# Minibinder trials on a GNAT-family toxin

The target is the GNAT-family toxin component of a toxin-antitoxin system from Bordetella holmesii.

Target sequence: MSTTQTWRIRALSASDLDTHLTALADVLQACVAGGASVNFLLPYSLQSATAFWRDKVRPGLQDGGVYLLAAWRGDTLEGTVQLDLDTPPNQPHRAEIRKLLVHPRARRQGLARALMLEVMVTCSP

Starting binder sequence: DFRKLLFDMARKFAPQADKGDLLLRLIIDGIDDGKEKTKRNDLYRDPKTNKLILRETVGGKVETFESDEPVPQ

This is the structural model for those sequences.
């Protein structure tokens, strides 16, 4: 039987981010170490990756203007994407998508597309 | 294929926007083999043709793509 490449994708609350902080840091660190250009200094430590999620991402989840979507295969977190819908009231159509990250072990398996499809559902007017 | 997805997303926002307005901005960091440092995709509606325009910027180089169909008015 063929193996189905199925991810469970959901939005994380600030509390969920706290719970998954180490896994999130691993994804970011692996992407940066794999040559991603995200304006981080090298070598990029796990402590720096942890601080990024805690200090730069978590506040937006707390305030409710940003969505963080994460993708799991089983118990393993393998990708993320952030959706920022905090636009002026006269520009409800604007959305910014950042940090579309796919762990190197999950590359070329359609995860980036799966994450973007879930973003589309999230921001559907 | 990925561009088609971006056009489909932008099409859902286009009826609510003025022509020429930025509809969607995607900033891609490190999604593939690591060759691509930062890629930006800006999607807007062309006021002349009413088609969706994707402006793709990678390392200072810009490419432009059009959707096959105009946005319904």
């Amino acid at each position: 039987m063929s193996t189905t490449q199925t991810w469970r994708i959901r939005a994380l609350s600030a509390s969920d981010l706290d719970t998954h902080l180490t896994a999130l840091a691993d994804v970011l660190q692996a992407c940066v170490a794999g040559g991603a250009s995200v304006n981080f200094l090298l070598p990029y430590s796990l402590q720096s990756a942890t601080a990024f999620w805690r200090d730069k991402v978590r506040p937006g989840l707390q305030d409710g203007g940003v969505y963080l979507l994460a993708a799991w295969r089983g118990d393993t977190l393998e990708g993320t994407v952030q959706l920022d819908l905090d636009t002026p009231p006269n520009q409800p159509h604007r959305a910014e998508i950042r940090k579309l990250l796919v762990h190197p072990r999950a590359r070329r398996q359609g995860l980036a597309r799966a994450l973007m499809l879930e973003v589309m559902v999230t921001c559907s007017p | 294929d990925f561009r088609k997805l971006l056009f489909d997303m932008a099409r859902k926002f286009a009826p609510q926007a003025d022509k020429g307005d930025l509809l969607l901005r995607l900033i891609i960091d490190g999604i593939d083999d690591g060759k691509e440092k930062t890629k930006r995709n800006d999607l807007y509606r062309d006021p002349k043709t009413n088609k969706l325009i994707l402006r793709e910027t990678v390392g200072g180089k810009v490419e432009t793509f059009e959707s096959d169909e105009p946005v319904p008015q």

However plausible they seem, all structures and binding effects here are computed, not measured.

## The binder's first helix and first strand

Trial 1. A17Y/L22T makes predicted binding no different. Both replacements lie in the binder loop between helix 1 and strand 1. Neither this variant nor the starting design docks convincingly, so there are no contacts to interpret. The starting design remains the incumbent.

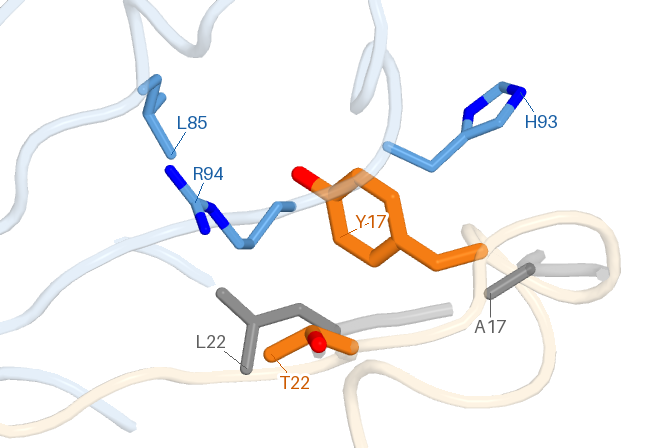
A17Y/L22T near target Leu85, His93 and Arg94, with the old binder overlaid on the new pose; in close-ups, old side chains are gray, new ones orange and target residues blue. Only one of the repeated predictions is pictured each time, with dashes for its possible hydrogen bonds; only those that persist from model to model count as bonds in the text.

Trial 2. L5I/R25P, in helix 1 and strand 1 respectively, weakens predicted binding and is dropped. Proline lacks the backbone NH used in strand pairing and may suit position 25 poorly, but without a reliable complex that is conjecture.

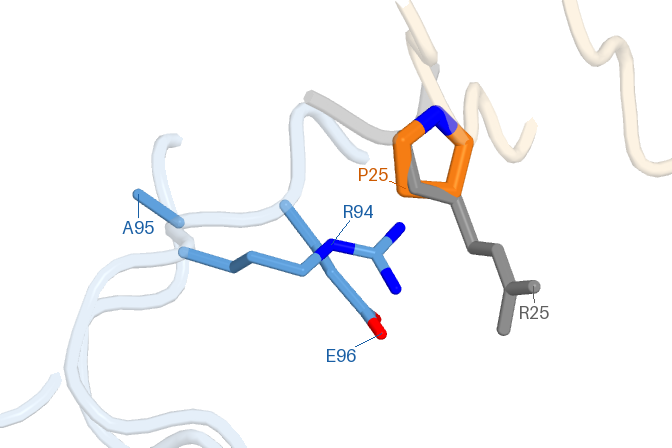
R25P beside target Arg94, Ala95 and Glu96.

Trial 3. A17S/L26I/D29E brings a predicted gain in complex formation and becomes the incumbent. A defined interface appears. On binder strand 1, Ile26 rests against target Ile97 and Met116, while Glu29 forms a salt bridge with target Lys99. Binder Ser17 makes no lasting contact. Isoleucine favors strands and glutamate reaches farther than aspartate, so either could contribute.

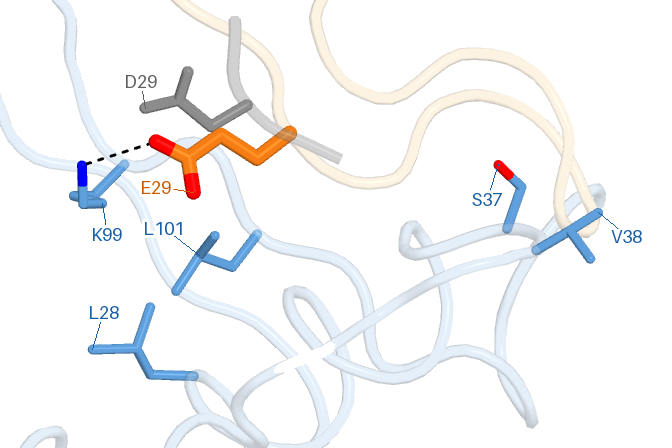
D29E among target Leu28, Ser37, Val38, Lys99 and Leu101.

Trial 4. With L5E/L22P/K37L, modelled binding gets worse, and the incumbent stays. Binder Leu5 lay against Met116 and Leu117 of the target helix; Glu5 instead pairs with target Arg113 and touches Leu117 and Met120. Binder Pro22 loses target Arg94, and Leu37 gives up a marginal loop contact. The pose shifts, taking binder Met9 from target Met116 and Val119 to Cys123. The new salt bridge apparently cannot offset the disturbed hydrophobic fit.

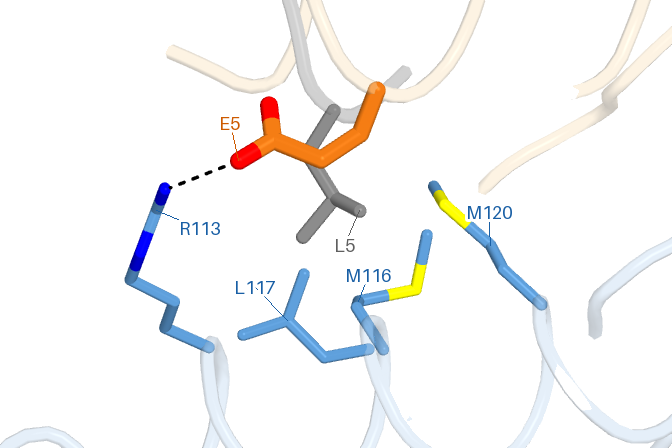
L5E facing target Arg113, Met116, Leu117 and Met120.

## Strand 1 and its surroundings

Trial 5. R25D/I26L/K37L makes predicted binding much weaker and is discarded. No dependable complex remains. Binder Arg25 had hydrogen-bonded through its backbone to target Ala95 and Ile97, with its side chain against target Glu96. Aspartate there could repel that acid, though the simultaneous loss of binder Ile26 may also matter.

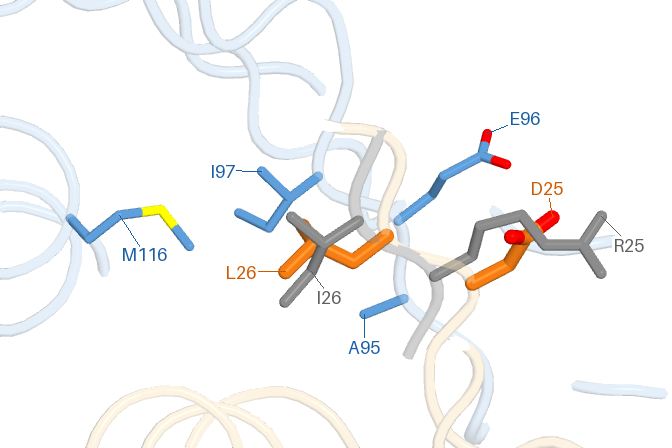
R25D/I26L overlaid on the earlier pose, by target Ala95, Glu96, Ile97 and Met116.

Trial 6. M9E/E29M/K37Y sharply weakens predicted binding, leaving the docking uncertain and the incumbent in place. Binder Met9 sat among target Ile97, Met116, Val119 and Met120, a greasy site that should be unfriendly to a charge. Methionine at binder position 29 also cannot form the salt bridge with target Lys99. Either change could be responsible.

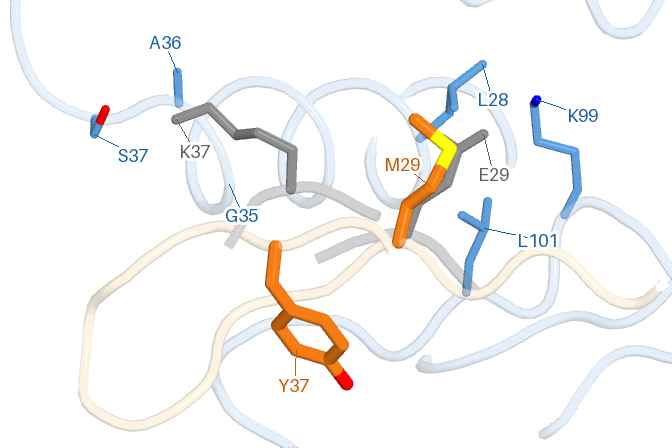
E29M/K37Y overlaid on the earlier pose, near target Leu28, Gly35, Ala36, Ser37, Lys99 and Leu101.

Trial 7. For M9V/K19P/I27T, the predicted consequence is a large loss, and the variant is set aside. It finds no settled position on the target. The replacements shorten binder Met9, stiffen a loop that only brushed target His93, and put a polar side chain on binder residue 27, whose backbone paired with target Ile97. The contacts do not single out a cause.

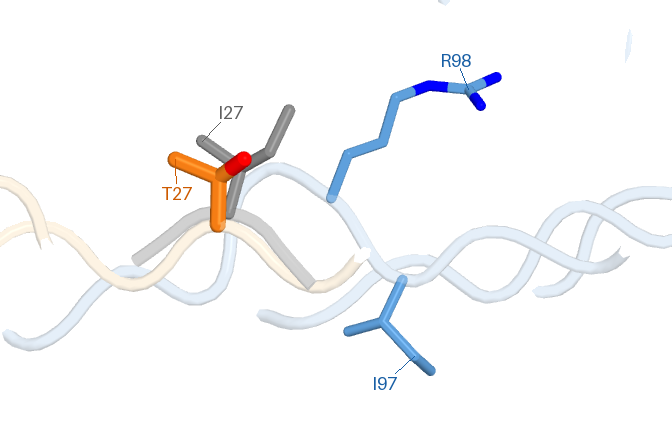
I27T overlaid on the earlier pose, alongside target Ile97 and Arg98.

Trial 8. When it comes to I28L/D33N, predicted binding gets far worse, so neither is kept. Binder Ile28 had leaned on target Leu100, and binder Asp33 had a salt bridge with target Arg108. Neutral asparagine would forfeit that attraction, one possible reason the complex is no longer well defined.

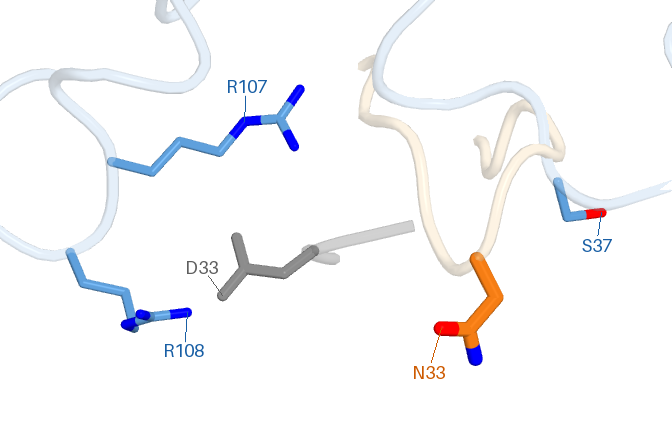
D33N overlaid on the earlier pose, near target Ser37, Arg107 and Arg108.

Trial 9. L22E/R25K leaves predicted binding about the same, and the incumbent stands. Binder Lys25 preserves the backbone bonds to target Ala95 and Ile97 and the contact with Glu96, suggesting that either basic residue serves. Binder Glu22 only grazes target His93 and Arg94, where leucine had rested on Arg94, at little apparent cost.

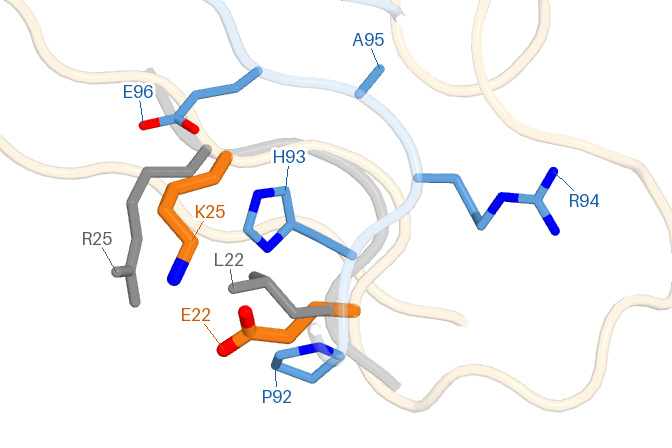
R25K/L22E along target Pro92, His93, Arg94, Ala95 and Glu96.

## Helix 1 and nearby loops

Trial 10. K4E/M9V/L23F improves predicted binding, and all three replacements carry forward. Binder Phe23 extends the backbone pairing from target Ala95 to Arg94. Binder Val9 keeps target Met116 and Met120 but loses Ile97 and Val119, while position 4 stays clear of the target. Binder Phe2, Pro15 and Leu22 gain contacts with target Ala112, Arg94 and His93 respectively, though Phe13 leaves target Cys123. The longer pairing may explain the gain, and M9V now looks an unlikely sole cause of the loss in trial 7.

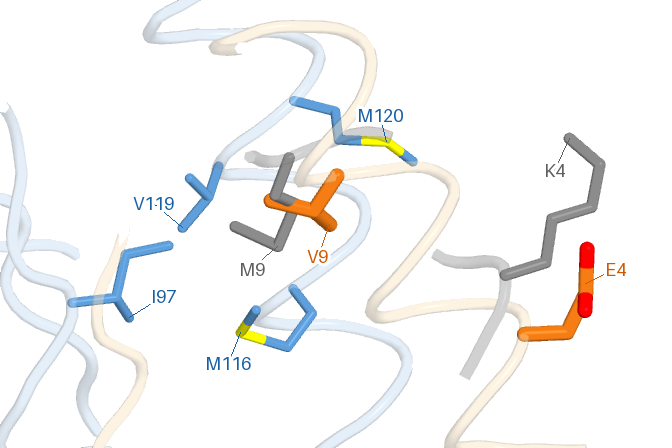
M9V/K4E with target Ile97, Met116, Val119 and Met120.

Trial 11. D8E/T57I yields no clear difference in predicted complex formation and is not adopted. Either acid at binder position 8 just skims target Met120, and position 57, on strand 3, engages the target neither before nor after.

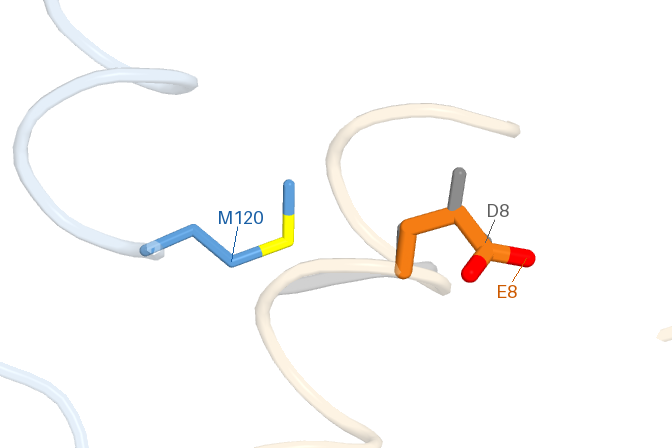
D8E next to target Met120.

Trial 12. With F2D/E36V, modelled binding stays about where it was, as does the incumbent. Binder Phe2 lay on target Ala112 and Arg113, whereas Asp2 hardly reaches Arg113. Binder Val36 keeps only a trace of glutamate's contact with the target's Gly34–Gly35 loop, and binder Glu29 no longer nestles against target Lys99. These contacts seem dispensable here.

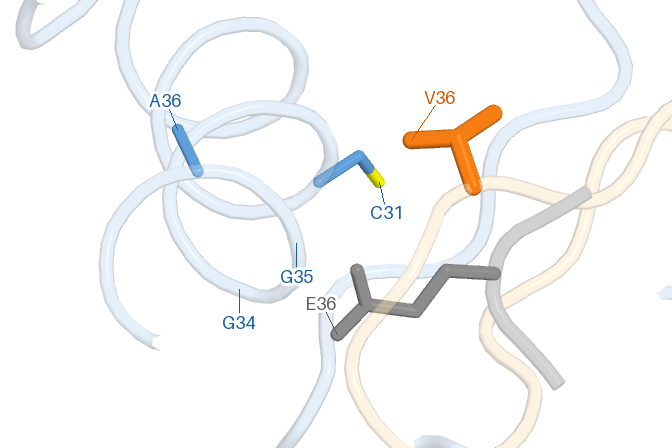
E36V by target Cys31, Gly34, Gly35 and Ala36.

Trial 13. F13Y/D18E/D33E makes predicted binding much weaker and is dropped. Binder Tyr13 still meets target Leu83, position 18 remains uninvolved, and Glu33 loses a faint contact with target Arg108. Elsewhere, binder Pro15 and the Phe23 backbone let go of target Arg94, and binder Leu24 leaves target Ile97. Tyrosine's hydroxyl may fit badly in these nonpolar surroundings and loosen the strand, but its effect is not isolated.

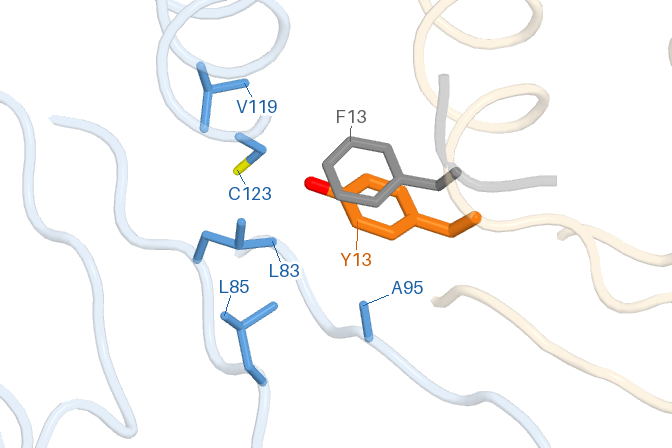
F13Y among target Leu83, Leu85, Ala95, Val119 and Cys123.

## The two ends of strand 1

Trial 14. I28L/D32F improves predicted binding and becomes the incumbent. Binder Leu28 touches target Leu100 less than isoleucine did. In the following loop, binder Asp32 was only loosely near target Arg107 and Arg108; Phe32 makes a backbone hydrogen bond to Arg107, and neighboring Asp33 gains a salt bridge with it. A better-seated loop is a plausible explanation. Since I28L is tolerated here, suspicion for trial 8 shifts toward D33N.

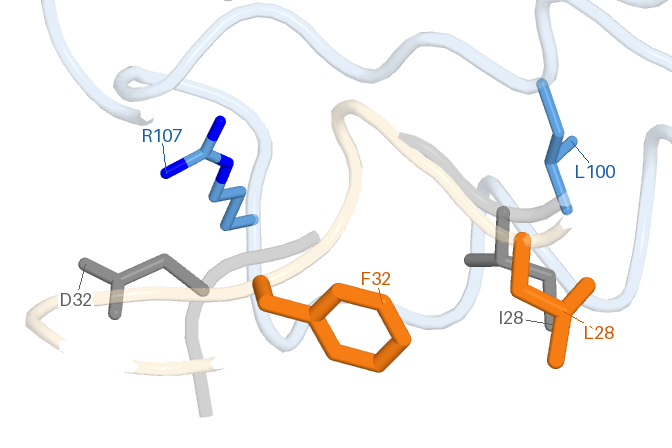
D32F/I28L with target Leu100 and Arg107.

Trial 15. L22P/E29D/I31V produces little predicted change in complex formation and is not retained. Binder Pro22 withdraws from target Pro92 and His93, and Asp29 loses the salt bridge to target Lys99. Binder position 31 trades target Leu100, Leu101, Val102 and Ala112 for Gly35. Backbone bonds from binder Gly30 to target Val102 and from binder Phe32 to target Arg107 also vanish. The contacts do not explain why so much loss costs so little.

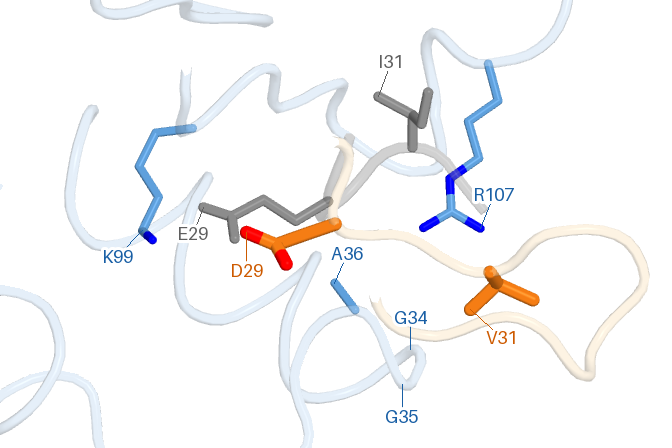
I31V/E29D near target Gly34, Gly35, Ala36, Lys99 and Arg107, with the old binder overlaid on the new pose.

Trial 16. As for L22D/F23L/D33N, predicted binding gets far worse, and the incumbent holds. No credible docking survives. Binder Leu22 had touched target Pro92 and His93, binder Phe23 had paired with target Arg94 and Ala95, and binder Asp33 had bridged target Arg107 and Arg108. Both ends of the strand are altered, so blame cannot be assigned.

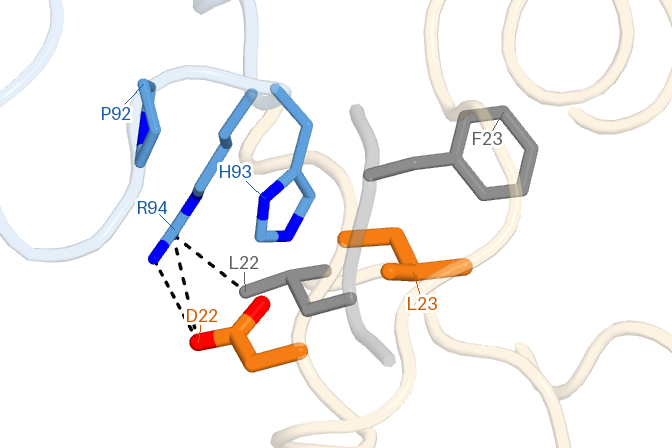
F23L/L22D near target Pro92, His93 and Arg94.

Trial 17. R25E/E29D makes predicted binding much weaker, with no trustworthy pose, and is discarded. Binder Glu29 had held target Lys99, but E29D was tolerated in trial 15, which points toward R25E. Binder Arg25 lay against target His93 and Glu96. Both variants with an acid at 25 fare very badly while lysine is accepted, consistent with repulsion from target Glu96.

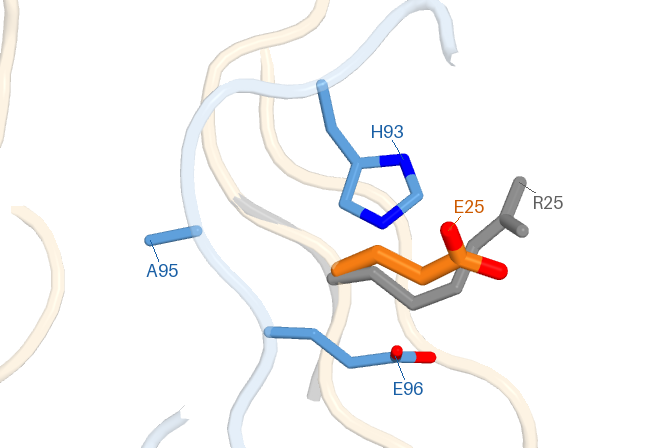
R25E overlaid on the earlier pose, facing target His93, Ala95 and Glu96.

Trial 18. F23I/D33N greatly weakens predicted binding and is not kept. Binder Phe23's pairing with target Arg94 and Ala95 and binder Asp33's salt bridges give way to an unresolved complex. Every variant carrying D33N has suffered a large loss, although always alongside other replacements.

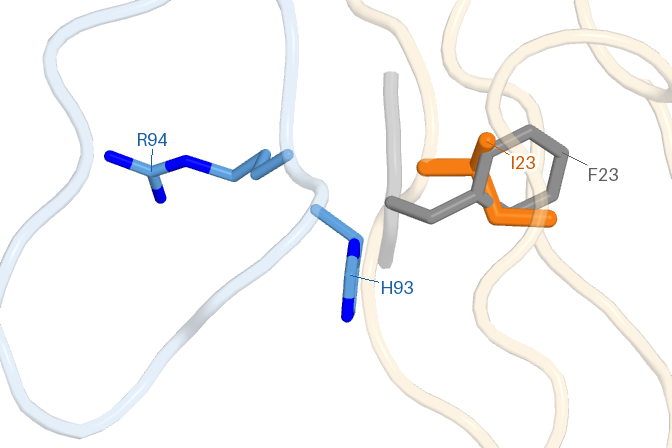
F23I beside target His93 and Arg94.

Trial 19. For D8E/D33W, the predicted consequence is a gain, and both replacements are kept. Binder Trp33 exchanges the salt bridges to target Arg107 and Arg108 for hydrophobic contact with target Leu100, Val102 and Ala112, while binder Phe32 settles onto target Lys99 and Leu101. Binder Glu8 and Val9 loosen from target Met120, binder Ile27 leaves target Arg98, and binder Gly30 loses its backbone bond to target Val102. D8E was part of a neutral pair in trial 11, making tryptophan the likelier contributor. Position 33 apparently needs no charge if it can cover nonpolar surface, which asparagine would do poorly.

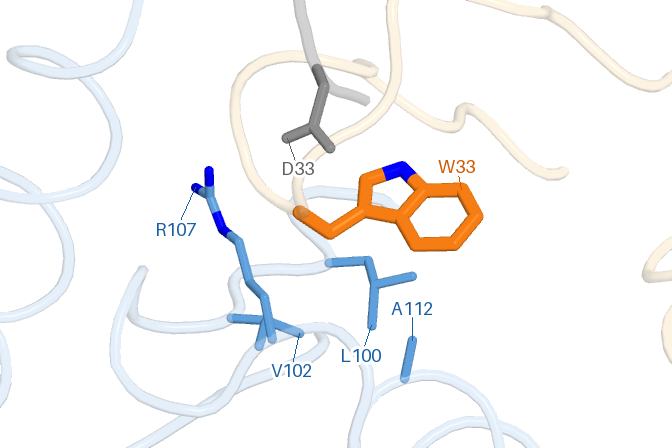
D33W with target Leu100, Val102, Arg107 and Ala112, the old binder overlaid on the new pose.

## What the target wants

The best design comes from trial 19 and carries K4E/D8E/M9V/A17S/L23F/L26I/I28L/D29E/D32F/D33W. Its modelled interface is confident, and it is predicted to bind far better than the starting design.

Final binder sequence: DFRELLFEVARKFAPQSDKGDLFLRIILEGIFWGKEKTKRNDLYRDPKTNKLILRETVGGKVETFESDEPVPQ

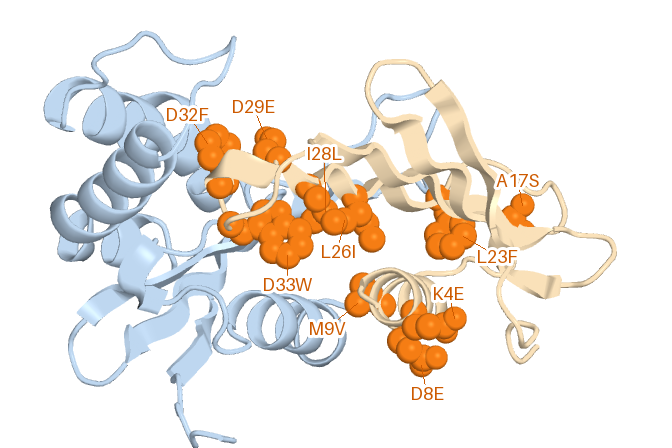
The whole final complex, with the target pale blue, the binder pale orange and side chains that differ from the start as orange spheres.

The predictions favor a binder strand whose backbone, at positions 23, 25 and 27, pairs with target Ala95 and Ile97. The preferred side chains are phenylalanine at 23, arginine or lysine at 25 beside target Glu96, and hydrophobic Leu24 and Ile26 against target Ile97. Binder Glu29 supplies a salt bridge to target Lys99, though it is not always required.

They also favor a nonpolar face on binder helix 1, with Leu5 and Val9 on the target helix around Met116, and Phe13 by target Leu83, Val119 and Cys123. In the loop after the strand, aromatic residues do best: binder Phe32 against target Cys31, Lys99 and Leu101, its backbone bonded to Val102, and binder Trp33 on target Leu100, Val102 and Ala112. Binder positions 2, 8, 22 and 36 appear more forgiving.

The predictions argue most consistently against an acid at binder position 25 and asparagine at 33. More tentatively, since each was tried only with other replacements, they disfavor acids at 5 and 9, tyrosine at 13, proline at 25, threonine at 27 and giving up the aromatic ring at 23.